Biochemist: The target is the exodeoxyribonuclease 7 small subunit from Acanthopleuribacteraceae: MEQQTPDKQPGFEERLALLEQIVEKLDATDVPLEEAIGFYEDGIKLSASLHKTLEQAQERIELLTQAGQDIMETEPFEAQADA

The starting binder is a nanobody, numbered sequentially along its chain: QVQLVESGGGLVQAGGSLRLSCAASGRTDDPTFRAWFRQAPGKEREFVAAVNKNGGTLYADSVKGRFTISRDNAKNTVFLQMNSLKPEDTAVYYCAAILVFVEYDYDTATAYWGQGTQVTVSS

Structure prediction before any mutation:
Amino acid sequence: MEQQTPDKQPGFEERLALLEQIVEKLDATDVPLEEAIGFYEDGIKLSASLHKTLEQAQERIELLTQAGQDIMETEPFEAQADA
Amino acid sequence: QVQLVESGGGLVQAGGSLRLSCAASGRTDDPTFRAWFRQAPGKEREFVAAVNKNGGTLYADSVKGRFTISRDNAKNTVFLQMNSLKPEDTAVYYCAAILVFVEYDYDTATAYWGQGTQVTVSS
Repeated sequence: MEQQTPDKQPGFEERLALLEQIVEKLDATDVPLEEAIGFYEDGIKLSASLHKTLEQAQERIELLTQAGQDIMETEPFEAQADA
Repeated sequence: QVQLVESGGGLVQAGGSLRLSCAASGRTDDPTFRAWFRQAPGKEREFVAAVNKNGGTLYADSVKGRFTISRDNAKNTVFLQMNSLKPEDTAVYYCAAILVFVEYDYDTATAYWGQGTQVTVSS
């Protein structure tokens, strides 16, 4: 079957591999300045994307591990002061 | 909506060369990366090469000096020139278009994949 599917979230491993290659490239001493800036920007984006994925996974894990706990969502209303 | 179509795979003897092509159809917002990955039987998919919006290139250590990625923006096509091929290069090669969205809160990246093209390098 075809593997071509639009994914809303690309593979974590693929993003990590790209980030690792960018870090290796930037560690080299012979990278032209303009190229280095472009890869640095790409690296920042990839790092943020990976971090967000990890945060989402962490939140799901916390919800599952807290299934037996009574964790109240405590949202402070600015309630009494404004009314 | 993006479709990626690879071509150029085939059977080649060790030391030979192949050129893979990846044509993109549909509208893309200039992906952050156009890339090649490969997957050999029984192994996980591994990175091969990528080019970013600025034309900067990245290569896995195993292919540096032998493979060259390039793009033709007018035809929205990316190429992978593979020289000095080894039996270890035998794999299905997939091209990808990867878009990374820093400001998107929930889905910060999207990837489109081609169907893959088989490359077989015989001894």

How does it sit?

Structural biologist: Every structure and outcome here is a prediction, not a measurement. The nanobody lies against the target's helices, with F33 in CDR1 against target L18, I22, D42 and L46. In CDR2, L58 covers target Q21, I22, K25 and F39, and N52 hydrogen-bonds to target D42. V100 in CDR3 meets target K45 and L46, and framework R45 forms a salt bridge with target E14.

Biochemist: What is the expected outcome of V102I with Y106F?

Structural biologist: Likely comparable binding, so the start remains the working design. Binder position 102 trades packing against target K45 for a light touch on A48, while either ring at 106 only grazes target Q56.

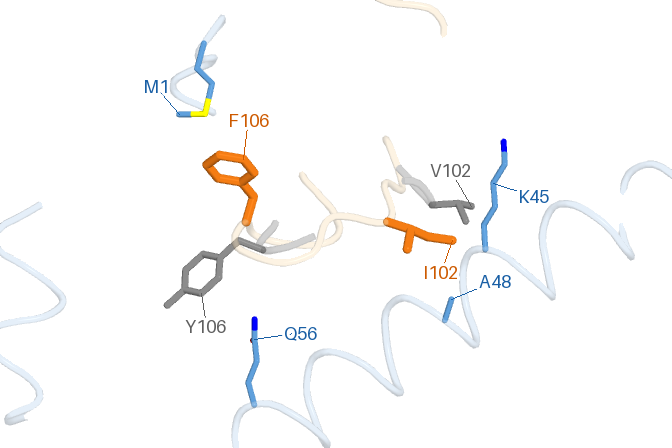
V102I and Y106F (old side chains gray, new orange) with target M1, K45, A48 and Q56 (blue). These views use one predicted model apiece and draw its polar contacts as dashes; the text goes by what most predictions agree on, which may be fewer bonds.

Biochemist: Should F33W with A111Y increase affinity?

Structural biologist: No, a large decrease is expected. Binder F33 sat among the target's aliphatic side chains and A111 against target P10, but this mutant cannot be placed reliably. Either larger ring might crowd the interface.

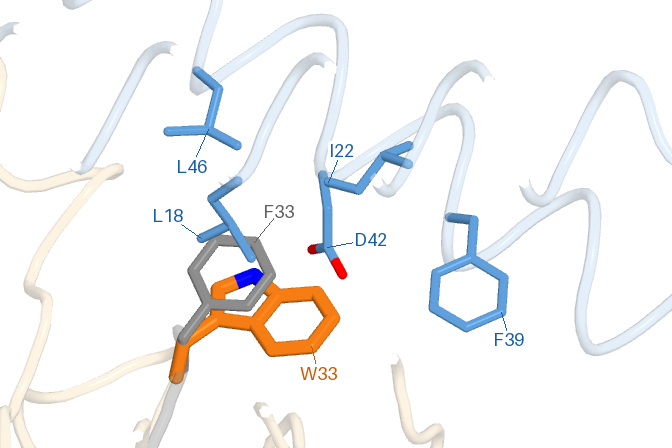
F33W with target L18, I22, F39, D42 and L46.

Biochemist: After G56L and A109V, how well does it bind?

Structural biologist: Probably less well. Binder L56 settles against target E35 and F39, but position 109 leaves target P10, and hydrogen bonds to target K25 and S49 disappear. Those losses may outweigh the added packing.

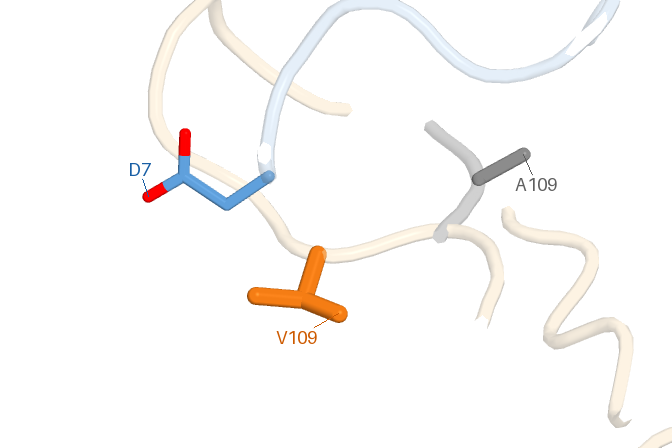
A109V with target D7, the old binder overlaid on the new pose.

Biochemist: Which way do G56M and Y106H push binding?

Structural biologist: It is predicted to stay put. Methionine covers target E35, G38 and F39, more than glycine reached, and binder H106 gains a backbone hydrogen bond to target Q56. Losing the bond to target K25 may offset this.

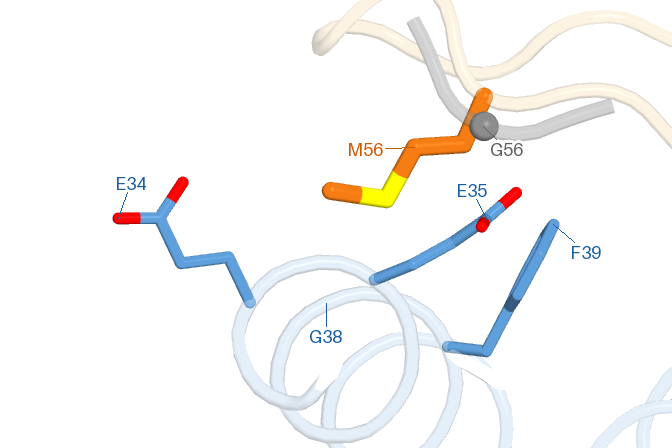
G56M with target E34, E35, G38 and F39.

Biochemist: Quick question: do V100D and A111K make it bind better?

Structural biologist: No, modelled binding is worse. The pose shifts, and the two positions give up their packing against target K45, L46 and P10. Charged groups are costly to bury, which may explain it, though either change could be responsible.

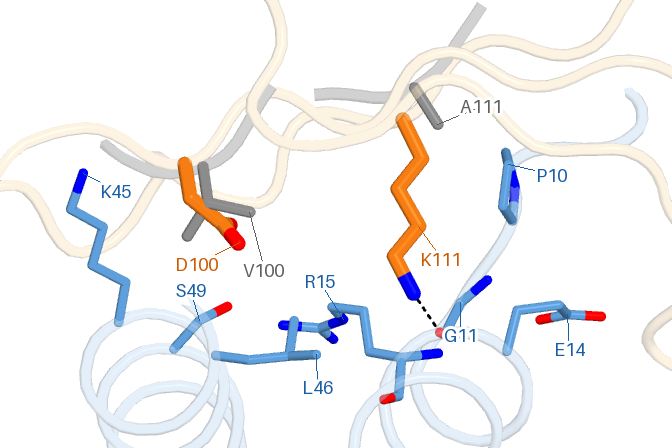
V100D and A111K with target P10, E14, K45 and L46.

Biochemist: Do F33L and Y59E strengthen its hold?

Structural biologist: No, predicted binding stays roughly level. Leucine keeps only target L18 of the ring's partners, but binder T32 now meets target D42, perhaps compensating. Binder position 59 skims target Q21 either way.

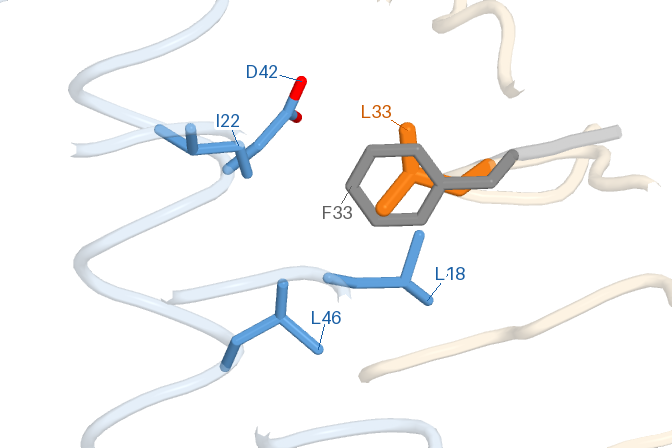
F33L with target L18, I22, D42 and L46.

Biochemist: How does D105Y with Y112F compare with the working design?

Structural biologist: Likely similar. The salt bridge to target K52 and the packing against target P6 both go, suggesting that neither is essential.

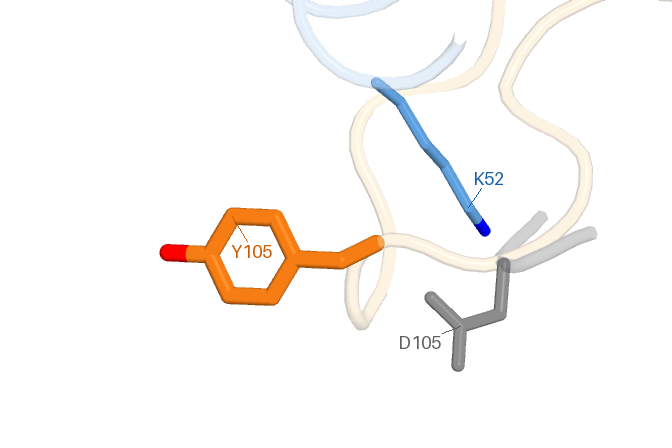
D105Y with target K52.

Biochemist: Is F33Y with D107G expected to raise affinity?

Structural biologist: No, a decrease is expected. Tyrosine hydrogen-bonds to target D42 and reaches F39 but loses L46, while glycine makes only glancing contacts. The salt bridge to target E14 and hydrogen bond to S49 also vanish, so the new bond may not repay the losses.

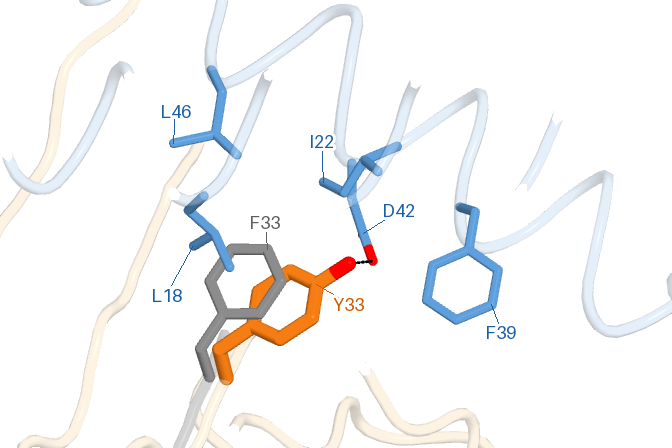
F33Y with target L18, I22, F39, D42 and L46.

Biochemist: How well does it bind after G56S and V100L?

Structural biologist: Probably better, and this mutant becomes the working design. Serine rests against target E35 and F39, which glycine only brushed. Leucine keeps target K45 and L46, and may fit their nonpolar portions more fully than valine. Either change could supply the gain.

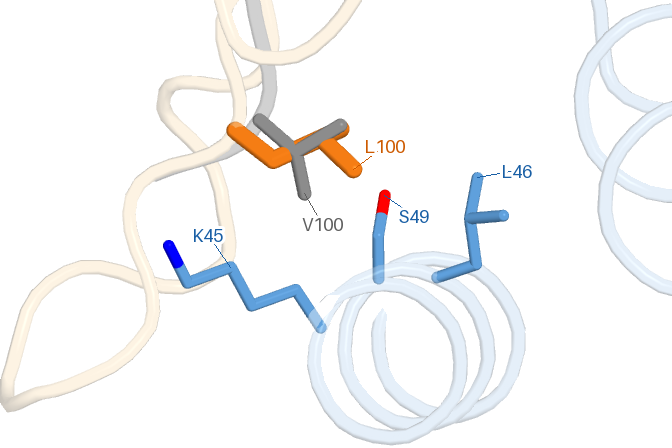
V100L with target K45, L46 and S49.

Biochemist: In which direction do V102L and Y112L move binding?

Structural biologist: Neither, by the prediction, so they aren't kept. Binder L102 meets target K45 just as valine did, and binder position 112 has no lasting contact before or after.

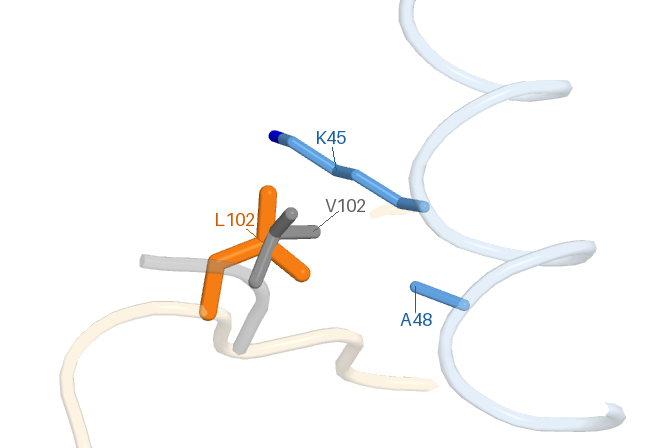
V102L with target K45 and A48.

Biochemist: Do F33H and D107S improve binding?

Structural biologist: No, computed binding is far worse, with no dependable pose. Histidine is more polar than phenylalanine and may suit target L18, I22 and L46 poorly, although binder D107, which lay against target K52, is replaced too.

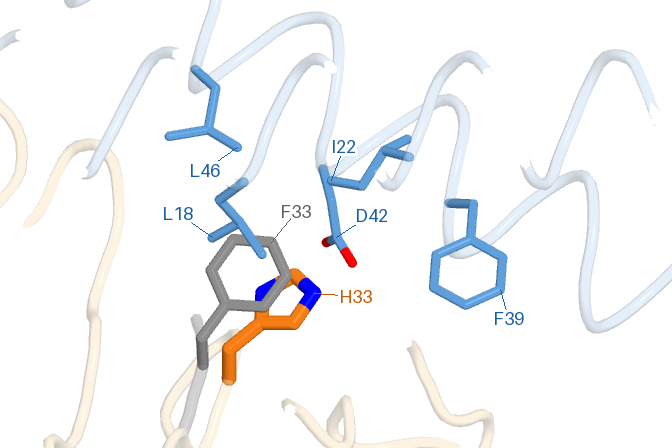
F33H with target L18, I22, F39, D42 and L46.

Biochemist: Do L100Y and Y112Q tighten its grip?

Structural biologist: No, it is predicted to weaken greatly. Binder Y100 still meets target K45 and L46, and position 112 stays unengaged, but the pose shifts. Binder F33 loses target L46, and binder A111 loses target P10. The bulkier ring may force that rearrangement.

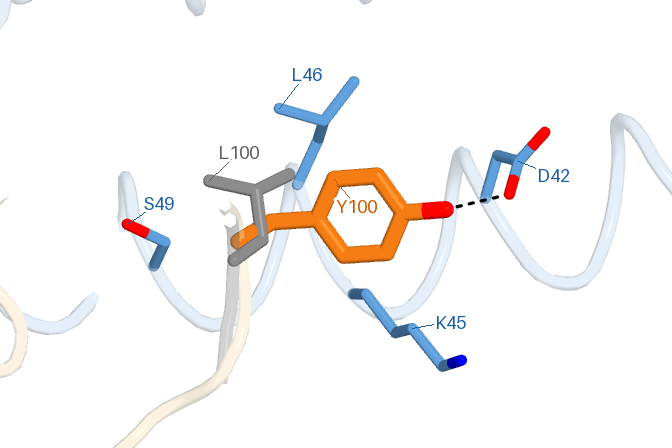
L100Y with target D42, K45, L46 and S49.

Biochemist: What is the outlook for T57R with A109V?

Structural biologist: Likely severely impaired binding. Binder T57 grazed target K25 and F39, and binder A109 rested on target P10; the mutant has no trustworthy placement. Both mutants containing A109V fare worse, hinting that this position needs a small residue, but neither isolates it.

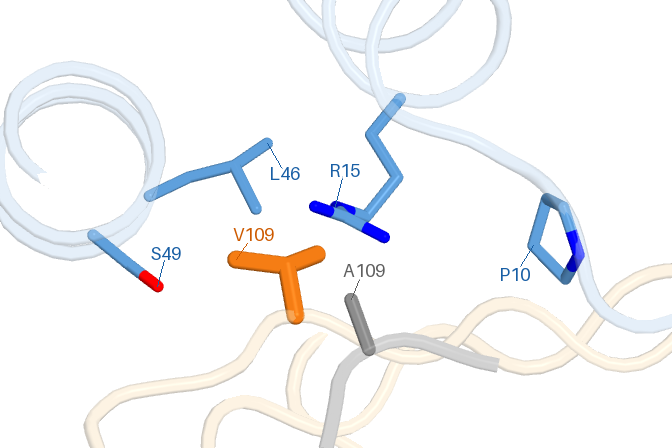
A109V with target P10, R15, L46 and S49.

Biochemist: Should E103D with A111I increase affinity?

Structural biologist: Yes, an increase is expected, and both join the working design. Binder position 111 exchanges a backbone hydrogen bond with target K8 and packing against Q9 and P10 for packing against G11. Binder position 103 has no stable contact either way. These contacts don't readily explain the gain.

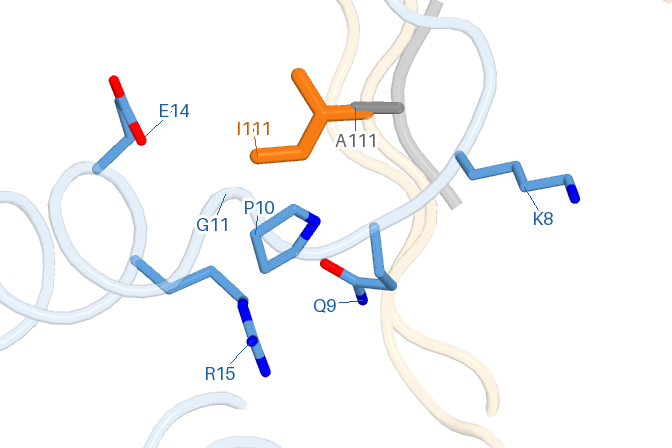
A111I with target K8, Q9, P10, G11, E14 and R15.

Biochemist: After F101E and Y106P, how well does it bind?

Structural biologist: Probably far less well, and its placement is uncertain. Binder F101 had no consistent contact and Y106 only brushed target K52, so contacts explain little. A new charge or proline's restricted backbone might reshape CDR3.

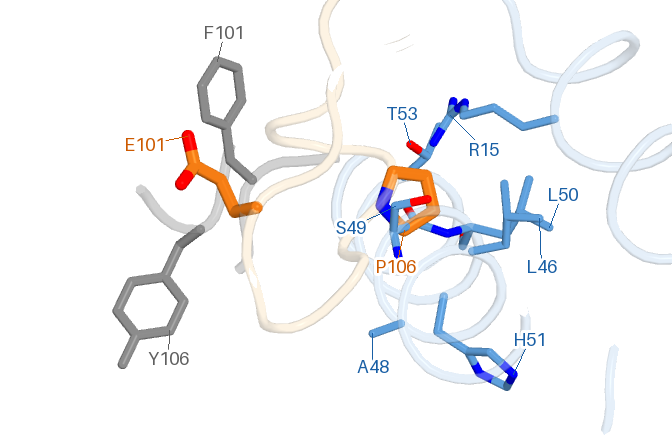
F101E and Y106P overlaid on the earlier pose, with target R15, L46, S49 and T53.

Biochemist: Which way do D30S and K53R push binding?

Structural biologist: Sharply downward in the prediction, leaving no reliable pose. Binder D30 had no regular partner, and binder K53 sat near the like charge of target K45. Arginine retains that charge, but the contacts don't account for so large a drop.

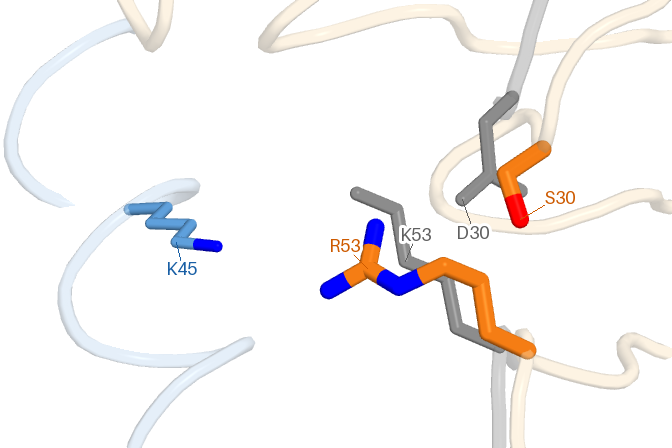
D30S and K53R overlaid on the earlier pose, with target K45.

Biochemist: Which design comes out best overall?

Structural biologist: The one carrying G56S, V100L, E103D and A111I: QVQLVESGGGLVQAGGSLRLSCAASGRTDDPTFRAWFRQAPGKEREFVAAVNKNGSTLYADSVKGRFTISRDNAKNTVFLQMNSLKPEDTAVYYCAAILLFVDYDYDTATIYWGQGTQVTVSS

It is predicted to bind better than the start, with moderate confidence in its interface.

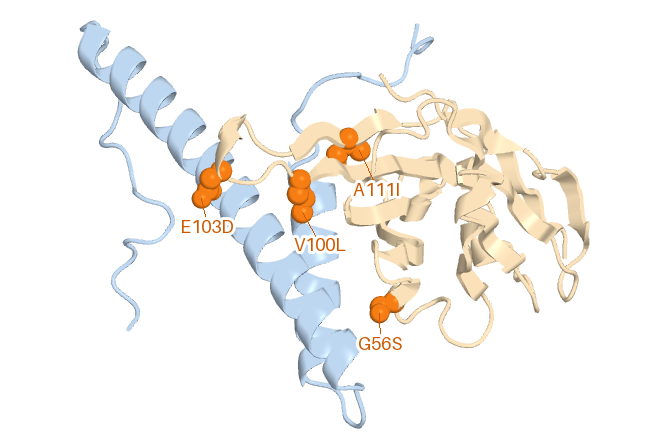
The final complex, target pale blue and binder pale orange, with changed side chains as orange spheres.

Biochemist: So what does this target want from a binder?

Structural biologist: The predictions favor nonpolar cover for target L18, I22, F39 and L46, supplied by binder F33, F47, L58 and L100. Around it, binder N52 hydrogen-bonds to target D42, while binder R45, F37 and W113 meet target E14.

On the binder, they favor phenylalanine at 33, with leucine apparently tolerated, serine at 56 together with leucine at 100, and isoleucine at 111 together with aspartate at 103. Position 102 accepts valine, isoleucine or leucine.

Because the changes come in pairs, the cautions are tentative. The predictions disfavor larger or more polar rings at 33, aspartate or tyrosine at 100, valine at 109, and lysine or tyrosine at 111. They also argue against T57R, F101E with Y106P, and D30S with K53R: a residue with little target contact is not necessarily free to change.